# Varying a nanobody against staphostatin B

Staphostatin B is a small cysteine protease inhibitor from Staphylococcus aureus. The site examined here spanned several strands and the loops beside them.

Target sequence: MYQLQFINLVYDTTKLTHLEQTNINLFIGNWSNHQLQKSICIRHGDDTSHNQYHILFIDTAHQRIKFSSIDNEEIIYILDYDDTQHILMQTSSKQGIGTSRPIVYERLV

Starting nanobody: EVQLLESGGGLVQPGGSLRLSCAASGFTFSKSDMYWVRQAPGKGPEWVSTIAFKNGRTYYADSVKGRFTISRDNSKNTLYLQMNSLRAEDTAVYYCAKDDRSSIPFGFGYRGQGTLVTVSS

In silico complex, binder last:
Amino acid sequence: MYQLQFINLVYDTTKLTHLEQTNINLFIGNWSNHQLQKSICIRHGDDTSHNQYHILFIDTAHQRIKFSSIDNEEIIYILDYDDTQHILMQTSSKQGIGTSRPIVYERLV
Amino acid sequence: EVQLLESGGGLVQPGGSLRLSCAASGFTFSKSDMYWVRQAPGKGPEWVSTIAFKNGRTYYADSVKGRFTISRDNSKNTLYLQMNSLRAEDTAVYYCAKDDRSSIPFGFGYRGQGTLVTVSS
């Protein structure tokens, strides 16, 4: 049975450049890792969404975003774009105590 | 039983090179993603590099990109890390690691005892 994580990204579109918005859009979609039986569903969200995650940082040079859940700000999620079929997700702590290994997710069609 | 044994650590000058090895047994090495992680004194574990089994893709932490190279030899059940242009901040115990489905968000799954790399002038 796959573990599914819903990620509704909440951010203020009025404060982002077109490049920053394009960078966020790279990650929107359904993604899975078959070996670990994990899936993530990444969507644009707002303040009425369940499973809200606030974008903390957008790194357009590395095609990366960082965000945290409103329910647990101690965990920092890091997404890196590899290509249209692959993204990587890591976590770290807000205290900077280390970083997880990335999970490579493949895009679901 | 999964066993991972790291070797190749030592004392090296800044700018120097080392090659780490990890002998693996007790699982199907050729069908496992493999990782290098490191832990500096007083810090939590830090992911260094990944090699995916399915497509051979490699990934690196920003701090080591361009300097470190992960590789594997499935015929010898061995994982490698070539470390070039070493810096003082690379000083750590280096572990090879294998995924474990329960290890999210922090920690790493199965790992060996580690091999110490000290970069000092």

Numbering runs sequentially along each chain, not by an antibody scheme. All structures and binding outcomes here were computed, and none came from an experiment.

The target's strands offered acidic D82 and D83, basic R64 and hydrophobic L88 and V104, while its loops supplied Q35, L36 and the stretch from I97 to P102. The starting binder met the acidic pair with CDR2 and surrounded target R101 with CDR1, CDR3 and framework residues. Each round altered the running best, and substitutions were carried forward only when the variant ranked higher.

1. The first substitution was I104P, in CDR3. Predicted affinity rose relative to the start, making this the running best. Neither isoleucine nor proline made a steady target contact in this comparison, so contacts did not explain the gain. Proline restricts the backbone and may have favored a useful loop shape.

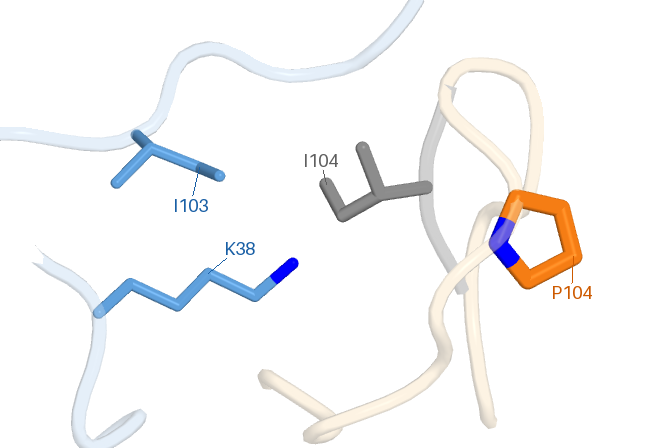
I104P near target K38 and I103, with the old side chain gray, the new one orange and target residues blue. Throughout, dashed lines are the polar contacts of just the one model drawn; some don't hold up in repeat predictions, and the text doesn't count them.

2. F53W, in CDR2, was predicted to be roughly affinity-neutral and was not kept. Both aromatic rings only grazed target Q35. Some hydrogen bonds shifted elsewhere, but the larger ring found no additional surface to cover.

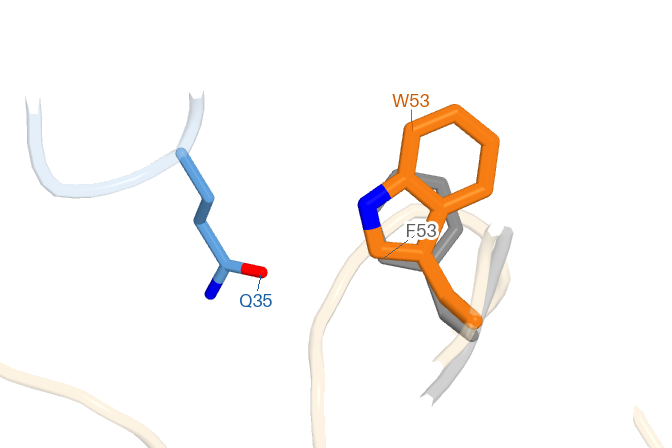
F53W with target Q35.

3. Introducing G109E into CDR3 sharply decreased predicted affinity, so glycine stayed. G109 had no steady target contact, and the variant could not be placed reliably, leaving the cause unclear. The loop may have needed glycine's small size or backbone freedom.

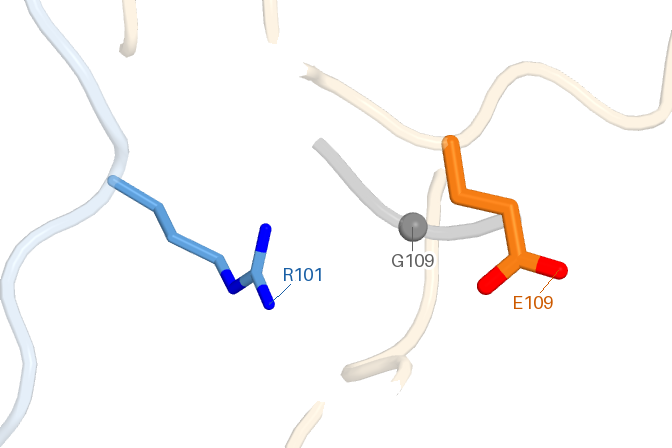
G109E with target R101.

4. With D99E and R101P made together in CDR3, binding was expected to be better, and both were kept. Binder D99 had rested against target L36; the longer E99 also lay against target R101 and formed a salt bridge with it. Binder R101 had touched target L36 and Q37 and hydrogen-bonded to Q37 and the Q35 backbone, whereas proline retained only the L36 contact. The new charge pair plausibly outweighed those losses, though the two substitutions were not separated.

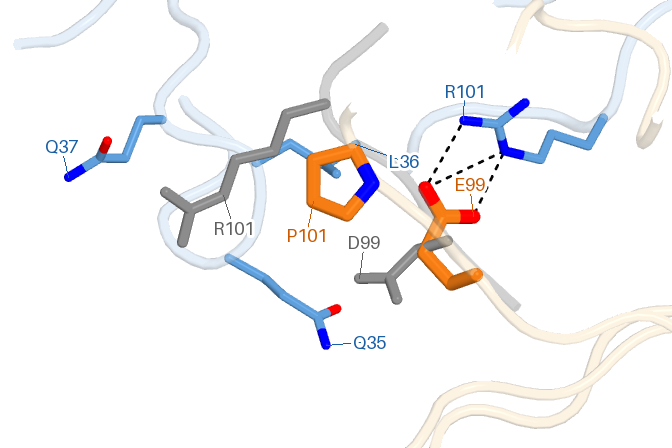
Binder D99E and R101P with target Q35, L36, Q37 and R101.

5. Next came D33S and Y35E in CDR1, with P104Y in CDR3. Predicted affinity fell far below the running best, and all were dropped. Binder D33 had touched target Q35, Y35 had leaned on target R101, and P104 by now had a backbone hydrogen bond to that arginine. The variant had no trustworthy bound arrangement, so the loss could not be assigned to any one change.

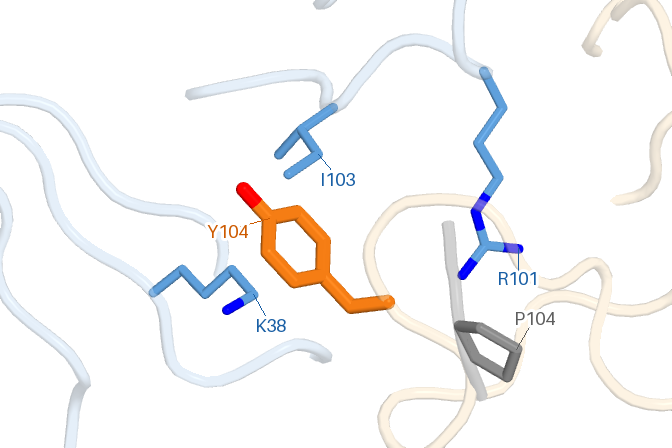
P104Y with target K38, R101 and I103, the old binder laid onto the new pose.

6. The combination of A52L in CDR2 with E99D and P105S in CDR3 was computed to be affinity-enhancing and became the running best. Leucine reached target V104, a hydrophobic contact that alanine had lacked. Binder D99 kept the salt bridge to target R101 but lost the packing against it and L36, while S105 preserved proline's backbone hydrogen bond to the same arginine. Leucine's reach was a plausible contributor, but it was never tested alone.

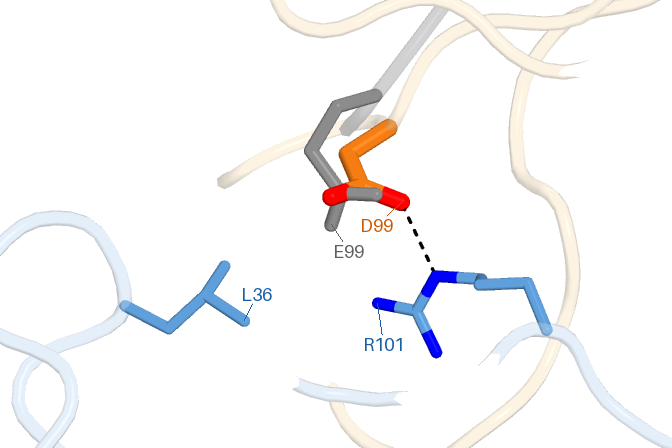
E99D with target L36 and R101.

7. Introducing R57K in CDR2 and F106S in CDR3 decreased modelled affinity, and neither was kept. Lysine maintained arginine's salt bridges to target D82 and D83 but lost its contact with H86. Binder F106 had nestled against target M89, Q90, T91, S100 and I103, whereas serine touched nothing consistently. Lost packing at either position could have been responsible.

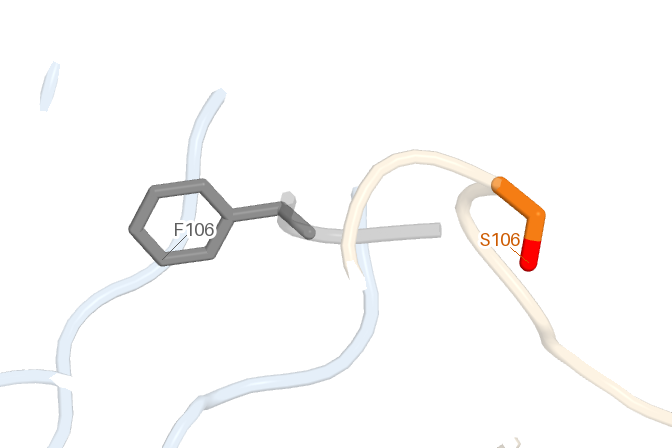
F106S, with the old binder laid onto the new pose and no target residue near enough to draw.

8. With R57L alone, binding was expected to be far poorer, so arginine remained. Leucine only brushed target D82 and H86, and the salt bridges to D82 and D83 disappeared. This suggested that the acidic patch needed a long, positively charged partner.

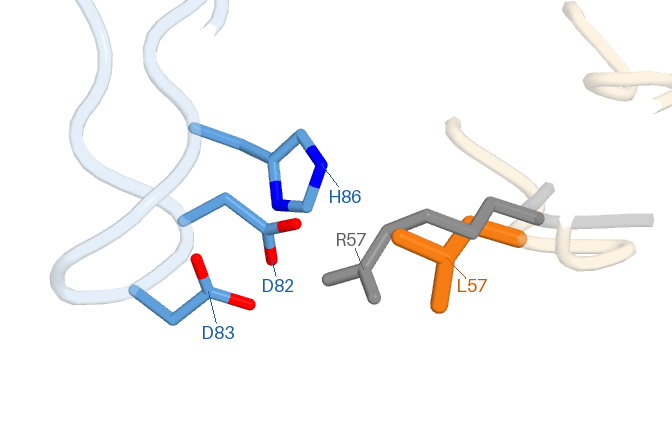
R57L with target D82, D83 and H86.

9. The next substitution was F106Y. Relative to the running best, predicted affinity was lowered, and phenylalanine stayed. Tyrosine gave up the contacts around target M89 to T91 and lay against target K38 and R101, hydrogen-bonding to both. Backbone hydrogen bonds from binder W47 and S105 were lost too. The added hydroxyl may have drawn the ring toward more polar surroundings at the expense of the wider fit.

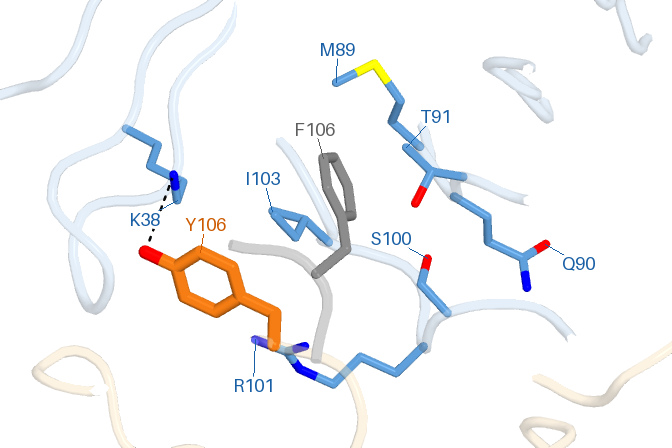
F106Y with target K38, M89, Q90, T91, S100, R101 and I103.

10. L52K with F106N was predicted to be strongly affinity-reducing, and both were discarded. Binder L52 had covered target V104, and F106 the patch around target M89. No reliable placement emerged for the variant. Swapping two hydrophobic side chains for charged or polar ones probably removed useful packing, but their shares of the loss were unknown.

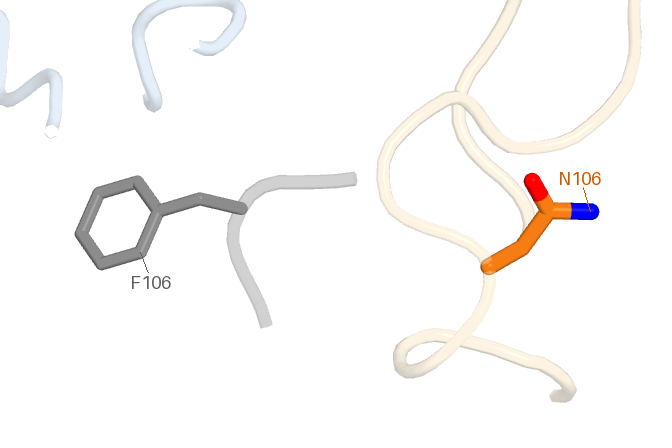
F106N, with the old binder superimposed on the new pose and no target residue within drawing range.

11. Introducing L52M, F106G and G107P decreased computed affinity, leaving the running best unchanged. Methionine still reached target V104, and proline, like binder G107 before it, only skimmed target R101. Glycine at 106 retained none of the ring's contacts. That was the most visible loss, although moving a glycine and adding a proline could also have reshaped CDR3.

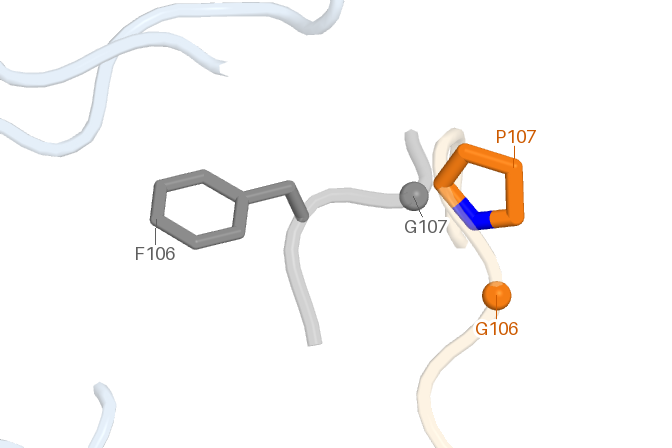
F106G and G107P, with the old binder overlaid on the new pose and no target residue close enough to show.

12. With F53W and D99E together, binding was predicted to be better, and both were carried forward. W53, like phenylalanine, scarcely met target Q35. E99 kept the salt bridge to target R101 and regained packing against it and L36, although binder F106 lost touch with target M89, Q90 and I103. F53W had been about neutral in round 2, making glutamate the likelier contributor, but that comparison used an earlier background.

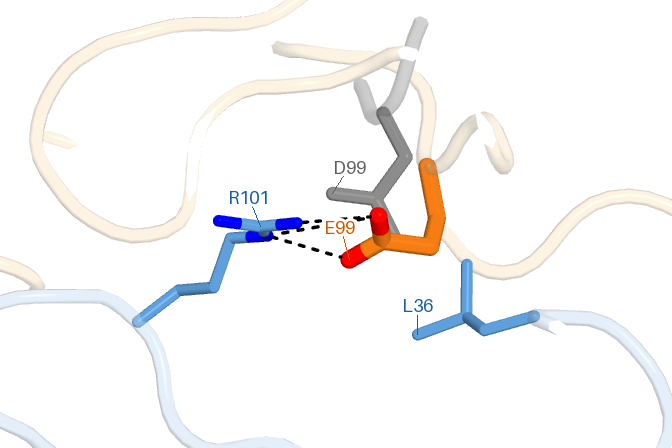
D99E with target L36 and R101.

13. T50M in CDR2 was paired with S103W in CDR3. Predicted affinity dropped below the running best, and neither was retained. Both larger side chains turned glancing contacts into close ones, M50 with target P102 and W103 with target R101. However, binder P104 and S105 lost their backbone hydrogen bonds to that arginine, and binder R57 left target H86. The added bulk may have displaced more useful interactions.

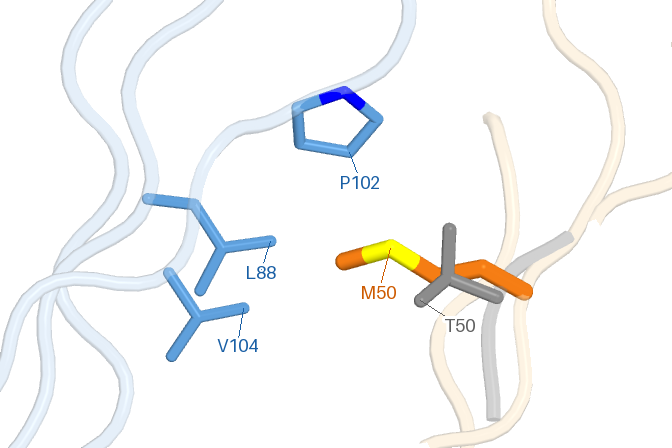
T50M with target L88, P102 and V104.

14. R57Y was modelled as strongly affinity-reducing and was set aside. Arginine had paired with target D82 and D83 while resting on H86; the tyrosine variant could not be positioned with confidence. As with leucine, losing the positive charge was a likely cause.

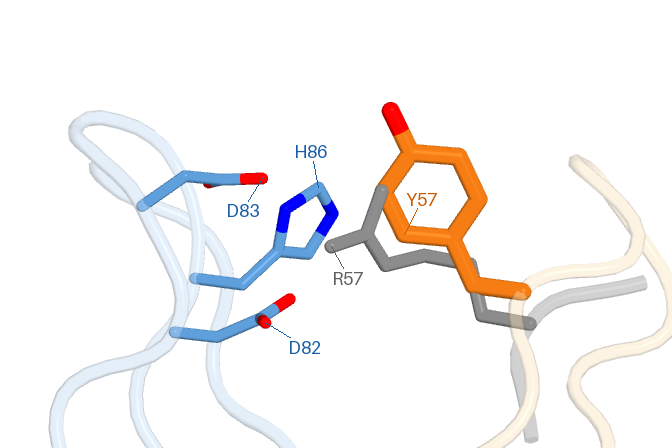
R57Y with target D82, D83 and H86.

The best design overall came from round 12 and differed from the start by A52L, F53W, D99E, R101P, I104P and P105S. Its predicted binding was far better than the start's, with moderate confidence in the modelled interface.

Final nanobody: EVQLLESGGGLVQPGGSLRLSCAASGFTFSKSDMYWVRQAPGKGPEWVSTILWKNGRTYYADSVKGRFTISRDNSKNTLYLQMNSLRAEDTAVYYCAKEDPSSPSFGFGYRGQGTLVTVSS

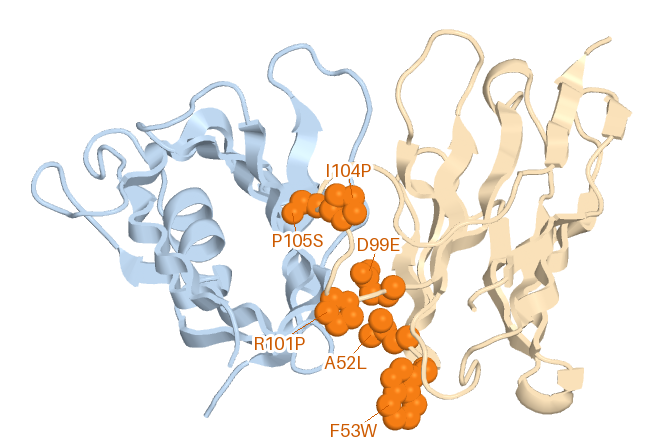
The final complex, with the target pale blue, the binder pale orange and side chains that differ from the start as orange spheres.

Taken together, the predictions favored arginine at binder position 57, facing target D82 and D83, and an acidic residue at 99, probably glutamate, against target R101. They also favored phenylalanine at 106, where even tyrosine fared worse, proline at 104 and, less certainly, a hydrophobic side chain at 52 to reach target V104. The binder's aromatic Y35, W47 and Y59 supplied further packing, P45 and W47 made backbone hydrogen bonds with target T99, and D62 paired with target R64, though none of these was varied alone. The changes to avoid, by these predictions, were an uncharged residue at 57, a small or polar one at 106, glutamate in place of G109, and added bulk at 50 and 103 together.